Designing a helical binder for ZapA

A tyrosine near the end of the chain is the only aromatic residue in this site on ZapA, a cell division protein from Bacteroidales. The rest is a helical surface rich in leucine, valine and acidic side chains. All structures and binding effects here are computed, not measured, and may be mistaken.

Target sequence: MAQDITLKVAGKPYRLSASSPEMEQLMRLAAAEVSEMVTKFDAKFPDSSPEDKLVFVAIQEAAGKLSAQKKLARLVEEVEELQGDVTNYLEGAMKK

Starting binder: SKKELEKLIPRIKKLYRKVYKTYKEEKKEMKKEIKAGGGEDDDDEEVEELLKSSPQLQVLIALLEQLKEMYKEAMKFKKELDKEQ

This is the structural model for those sequences.
Amino acid sequence: MAQDITLKVAGKPYRLSASSPEMEQLMRLAAAEVSEMVTKFDAKFPDSSPEDKLVFVAIQEAAGKLSAQKKLARLVEEVEELQGDVTNYLEGAMKK
Amino acid sequence: SKKELEKLIPRIKKLYRKVYKTYKEEKKEMKKEIKAGGGEDDDDEEVEELLKSSPQLQVLIALLEQLKEMYKEAMKFKKELDKEQ
Repeated sequence: MAQDITLKVAGKPYRLSASSPEMEQLMRLAAAEVSEMVTKFDAKFPDSSPEDKLVFVAIQEAAGKLSAQKKLARLVEEVEELQGDVTNYLEGAMKK
Repeated sequence: SKKELEKLIPRIKKLYRKVYKTYKEEKKEMKKEIKAGGGEDDDDEEVEELLKSSPQLQVLIALLEQLKEMYKEAMKFKKELDKEQ
């Protein structure tokens, strides 16, 4: 069952639901990461609204996730291609 | 042929190093995030437990295991070819 937790992000508390103990730990880490990024954006872009800075953080986090997923998918493809080459070689050699 | 096998073996090793490098980089990045996010002490067992739950690291470990098995099979077959000389 989901657990209600309170996360502090950039000095403000939010009540959220975590689906598992592992998800709760990840959400606490995410709250700290977002708070750090907001602090960096406050220093770099002091004239931006708090809402805009949170949108920028969300985009950067989502883009980072998508980039990591794409890199991982390419590694899986490379290993599967090599596996196919190795399997084809071994099957051909053993049948002769 | 033996020449084809001798070309496959370096490809396996090279890809293993590439995946292993990626695995080390991801593991280091997650450790950094765990400690920055509230890890006030060096409880390596707690860190390793959280790392085990990472789907990304689990995939990389599976790829490394798959590459190890490829290498093992290729080297076993190379040993058999060497005996036929």

Each step mutates the parent sequence, the best design so far, and is compared with it. Residues belong to the binder unless marked as the target's.

1. Would L8→Y/I34→M/M70→Q strengthen how the binder grips the target? No, the predicted grip is far weaker, and the mutations are dropped. In the parent, L8 rests on target V86 and Y89, M70 lies against target L82 and Q83, and I34 grazes target L29. The variant has no reliable placement, so crowding by Y8 or lost hydrophobic contact at Q70 can only be suspected.

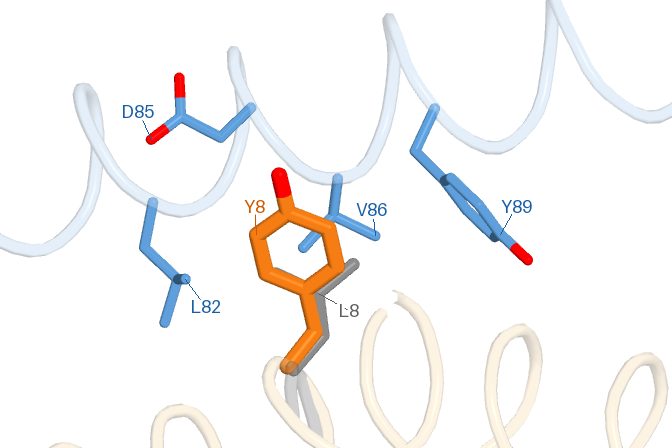
L8→Y near target L82, D85, V86 and Y89, with the old side chain gray, the new one orange and the target's residues blue. Here and below, any dashes link polar atoms that lie close in one sampled model; a bond that most other predictions lack is treated as absent in the text.

2. If the binder carried E33→L/L50→F/L67→I, would its binding get stronger? No, predicted binding stays about the same, so the parent stands. L33 removes a negative charge beside target E33 and leans on target L29. F50 shifts from target Q25 to L26, while I67 keeps the contact with target V79. The charge relief brings no evident net gain.

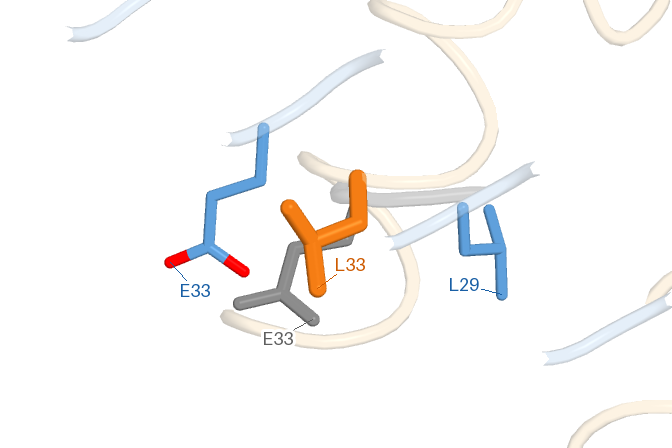
E33→L beside target L29 and E33.

3. Would the E4→M/L5→F/E73→I variant bind more weakly than the parent, or more strongly? Probably neither; the two are predicted to be roughly equal, and the parent stays. Positions 4 and 5 still lie against target Y89, position 73 still only brushes target L90, and I12 loses target V86. Extra hydrophobic bulk here seems to add little.

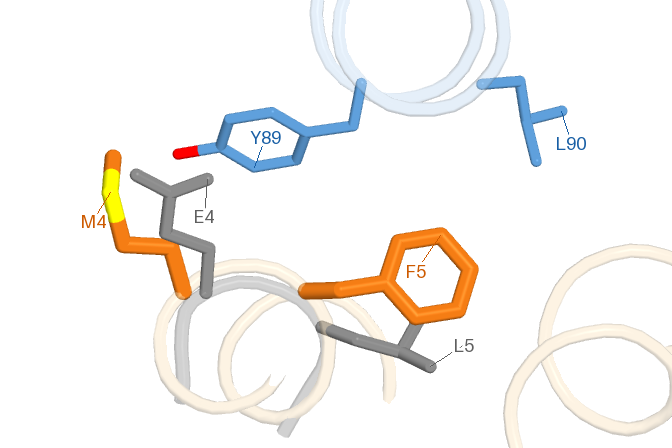
L5→F and E4→M with target Y89 and L90.

4. If K3→R/E29→A/Q66→A were made, would binding suffer? No, it is expected to hold steady, and the parent is kept. Positions 3 and 29 make no lasting target contact in either form. A66 is too short to keep the glutamine's packing on target V79 or its hydrogen bond to target Q83, which suggests both are dispensable.

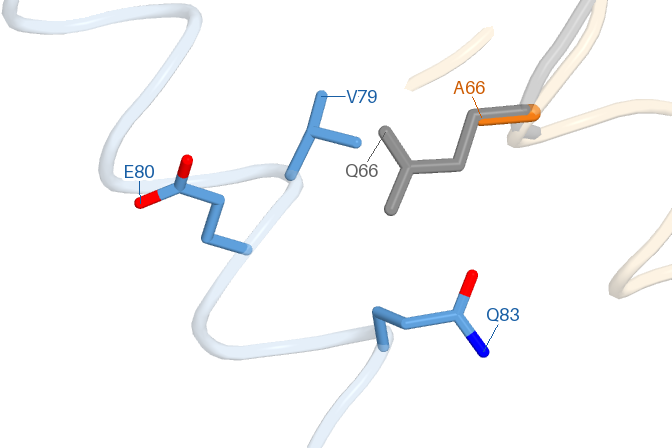
Q66→A facing target V79, E80 and Q83.

5. Is this binder improved by S1→N/K27→R/Q66→S? It appears not; predicted binding is essentially unchanged, and the parent remains. N1 preserves the hydrogen bond to target Y89, which uses the backbone, and position 27 stays off the interface. S66, like the alanine, gives up the bond to target Q83 at no apparent cost.

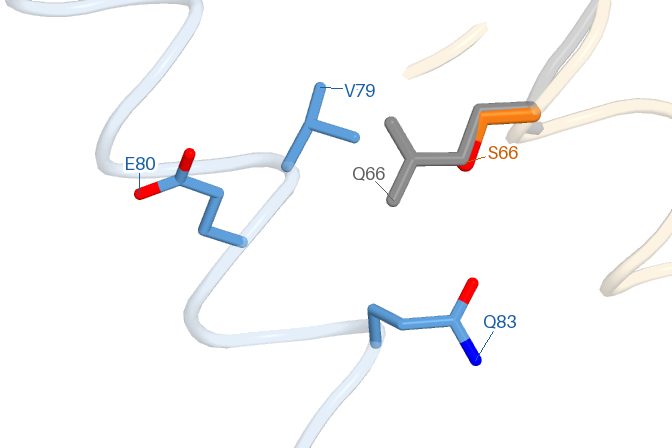
Q66→S near target V79, E80 and Q83.

6. Would S1→W/K2→W/M70→T tighten the binder's grip? No, the modelled grip is much weaker, and the variant is discarded. It cannot be placed with any certainty. The tryptophans may crowd target Y89, which S1 bonds to and K2 skims, or threonine may be too short to reach target L82. Both replacements of M70 accompany large losses, though neither is tested alone.

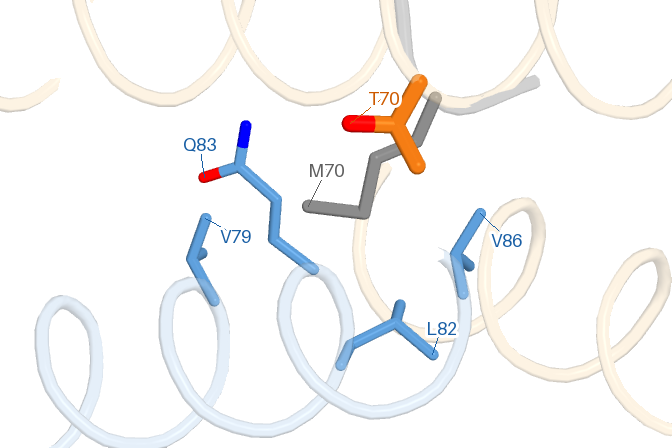
M70→T among target V79, L82, Q83 and V86.

7. If the binder carried E4→V/K18→Y/L63→S, would it bind more strongly? No, computed binding is about the same, leaving the parent in place. V4 still meets target Y89. Y18 keeps target L75 but forfeits the salt bridge to target E78, and S63 largely withdraws from target L75, V76 and V79. New contacts may compensate: V19 and L60 reach target L75, and E46 hydrogen-bonds to target Q25.

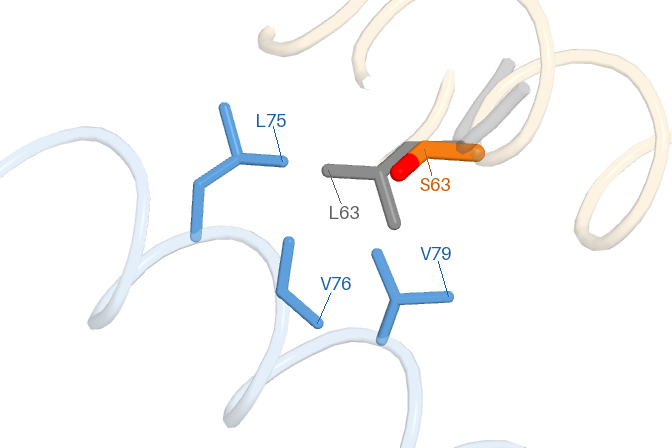
L63→S opposite target L75, V76 and V79.

8. Would the E4→A/L63→I/E73→D variant be weaker than the parent, or stronger? Probably neither; the predictions are about level, so nothing carries forward. Even alanine at position 4 touches target Y89, and D73 remains at the fringe of target L90. I63 covers target L75, V76 and V79 as leucine does, fitting their similar size and chemistry, while L50 picks up target L26.

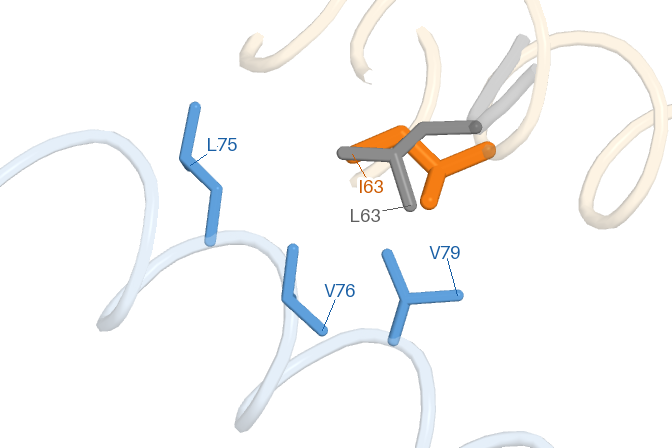
L63→I with target L75, V76 and V79.

9. If R11→M/E25→K/L67→Y were made, would binding suffer? Yes, predicted binding suffers badly, and the parent stays. No dependable bound arrangement emerges. The mutations remove the charges that pair R11 with target D85 and E25 with target K71, and put a large ring where L67 meets target V79. Any of these could contribute.

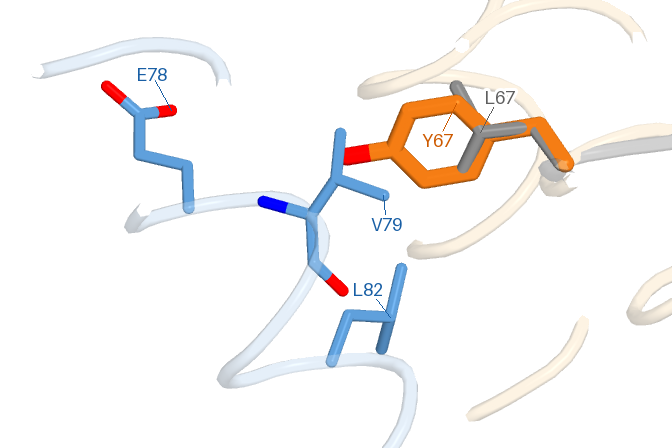
L67→Y, laid onto the parent's pose, with target E78, V79 and L82.

10. Is this binder improved by E33→K/A36→R/G37→L? It appears so; predicted binding improves, and this becomes the parent sequence. On the first helix, K33 turns the repulsion with target E33 into a salt bridge, and R36 pairs with target E36, which alanine does not reach. L37 settles against target A32 and E33, where glycine offers almost nothing, and L50 gains target L26. Complementing the acidic patch probably helps, though the mutations share the credit.

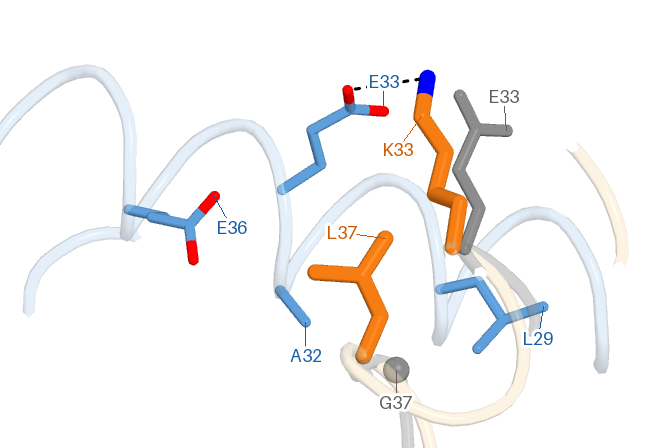
G37→L and E33→K with target L29, A32, E33 and E36.

11. Would E26→D/S54→N/A74→M strengthen the binder's grip? Yes, it is predicted to, and the variant takes over as parent. Positions 26 and 54 have no stable target contact before or after. On the third helix, M74 extends to target V86, Y89 and L90, which alanine leaves untouched. M70 also gains target V86, E73 closes on target L90, and S1 adds a hydrogen bond to target Y89. Filling this hydrophobic patch is the likeliest explanation.

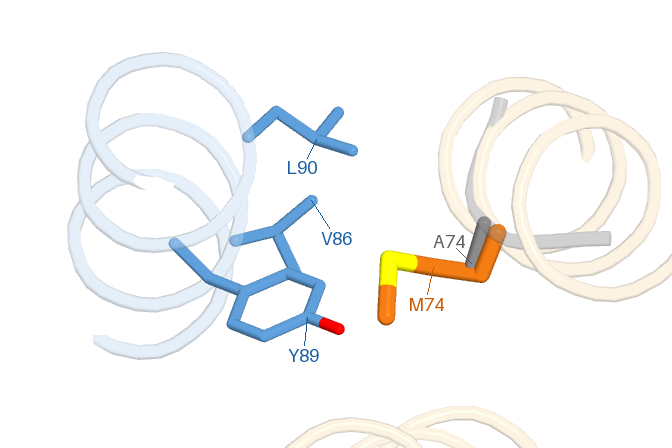
A74→M beside target V86, Y89 and L90.

12. If the binder carried L37→A/Q56→E/M74→S, would binding get stronger? No, it is expected to weaken instead, so the parent is retained. A37 leaves target A32 and E33 for L29, S74 hardly reaches target V86, and E56 stays on target L72. S1 loses its added bond, and L50 loses target L26. Shortening the two hydrophobic side chains plausibly accounts for the decline.

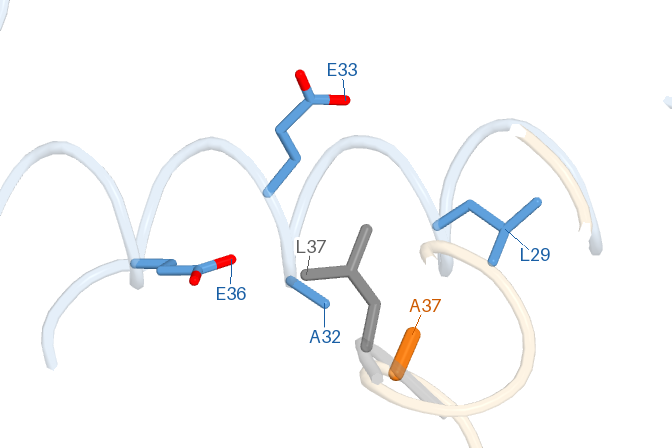
L37→A near target L29, A32, E33 and E36.

13. Would the R36→E/L63→Y/F77→Y variant bind more weakly than the parent, or more strongly? More weakly, most likely, by prediction, and it is set aside. E36 loses the salt bridge to target E36 and brings a like charge to that patch, a plausible cause. Y63 trades target L75 for a hydrogen bond to target E80, while Y77 keeps target Y89, L90 and A93. Q56 and Q66 also lose packing, and S1 its added bond.

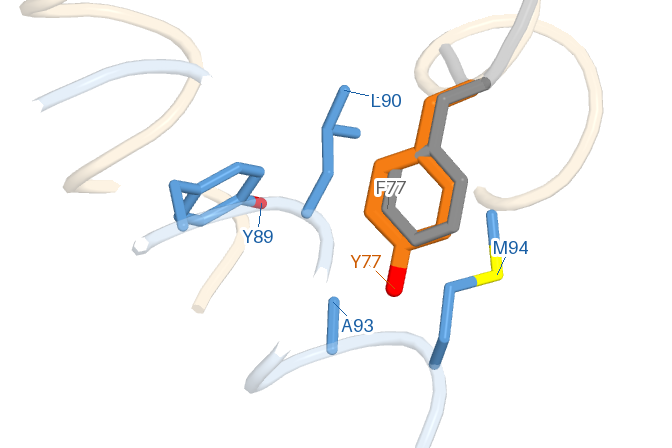
F77→Y with target Y89, L90, A93 and M94.

14. If L50→Y/V59→D/L67→F were made, would binding suffer? Yes, modelled binding falls sharply, and the parent stands. Y50 moves from target Q25 and L26 to L26 and L29. D59 presses a charge against hydrophobic target L72, which is probably costly. F67 still meets target V79, but Q56 loses target L72 and L63 loses target L75, even as L37 gains target E36. Both aromatics tried at 67 accompany large losses, unlike isoleucine, hinting at limited room.

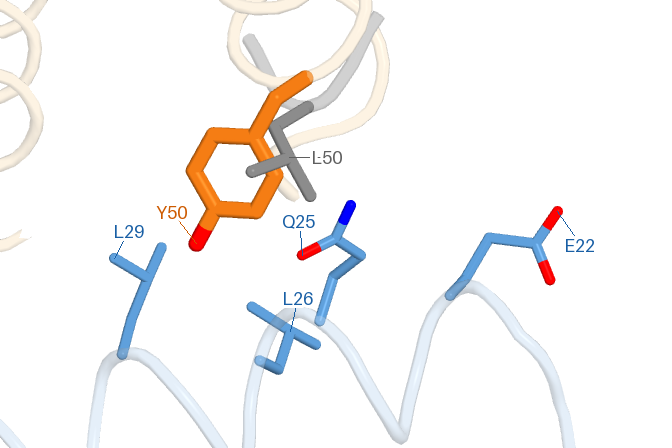
L50→Y near target E22, Q25, L26 and L29.

15. Is this binder improved by K33→R/E46→K/L50→F? It appears not; predicted binding worsens, and the mutations are dropped. R33 keeps the salt bridge to target E33, and K46 loses a marginal touch with target Q25. F50 adds target L29 to Q25 and L26, while I34 loses L29. Since F50 is tolerated in step 2, the contacts offer no clear explanation.

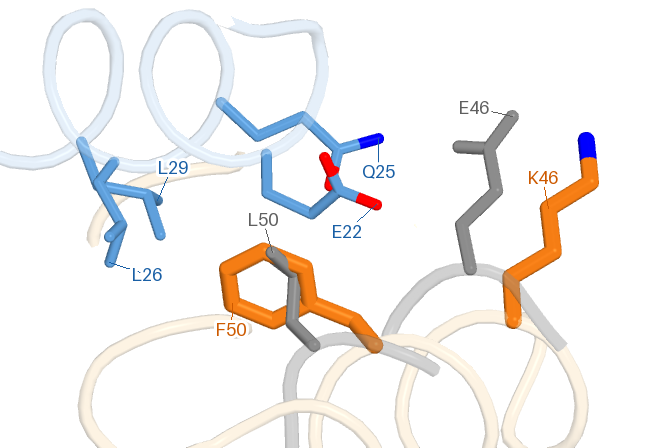
L50→F and E46→K with target E22, Q25, L26 and L29.

16. Would R11→L/G38→N/L50→V strengthen the binder's grip? No, the computed grip weakens, and the parent stays. L11 loses the salt bridge to target D85 and most of the contact with target L82. The shorter V50 keeps target Q25 but misses L26, and position 38 only skims target L29 either way. Both replacements of R11 accompany losses, suggesting that its charge and reach matter.

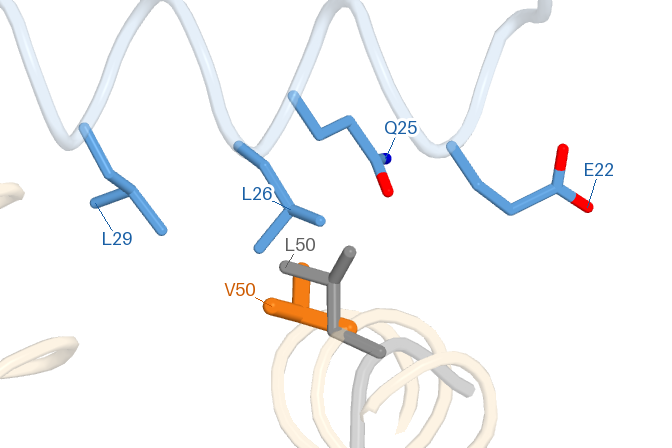
L50→V facing target E22, Q25, L26 and L29.

The best design overall is the step 11 variant, carrying E26→D/E33→K/A36→R/G37→L/S54→N/A74→M. It is predicted to bind far better than the starting design, with a confidently modelled interface.

Final binder: SKKELEKLIPRIKKLYRKVYKTYKEDKKEMKKKIKRLGGEDDDDEEVEELLKSNPQLQVLIALLEQLKEMYKEMMKFKKELDKEQ

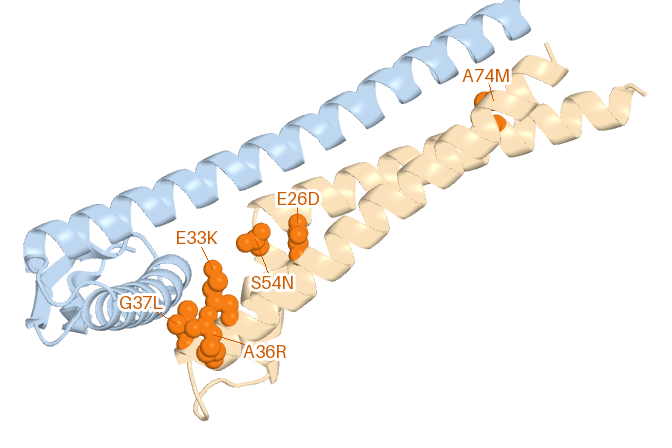
The whole final complex, with the target pale blue, the binder pale orange and side chains that differ from the start as orange spheres.

The predictions favor hydrophobic cover along the target's stripe from L72 to A93. Binder L8, M74 and F77 surround target Y89; I12, L15 and M70 meet target L82; and V59, L60, L63 and L67 cover target L72 through V79. At the site's other helix, they favor leucine at binder positions 37 and 50, and positive side chains at 33 and 36 opposite target E33 and E36. Arginine at 11 likewise suits target D85. Binder positions 4 and 66 appear forgiving.

Because mutations come in groups, the cautions are inferences. The predictions argue against short or polar replacements for binder M70 and M74, aromatic rings at 67, a charge at 59, and acidic side chains facing the target's glutamates.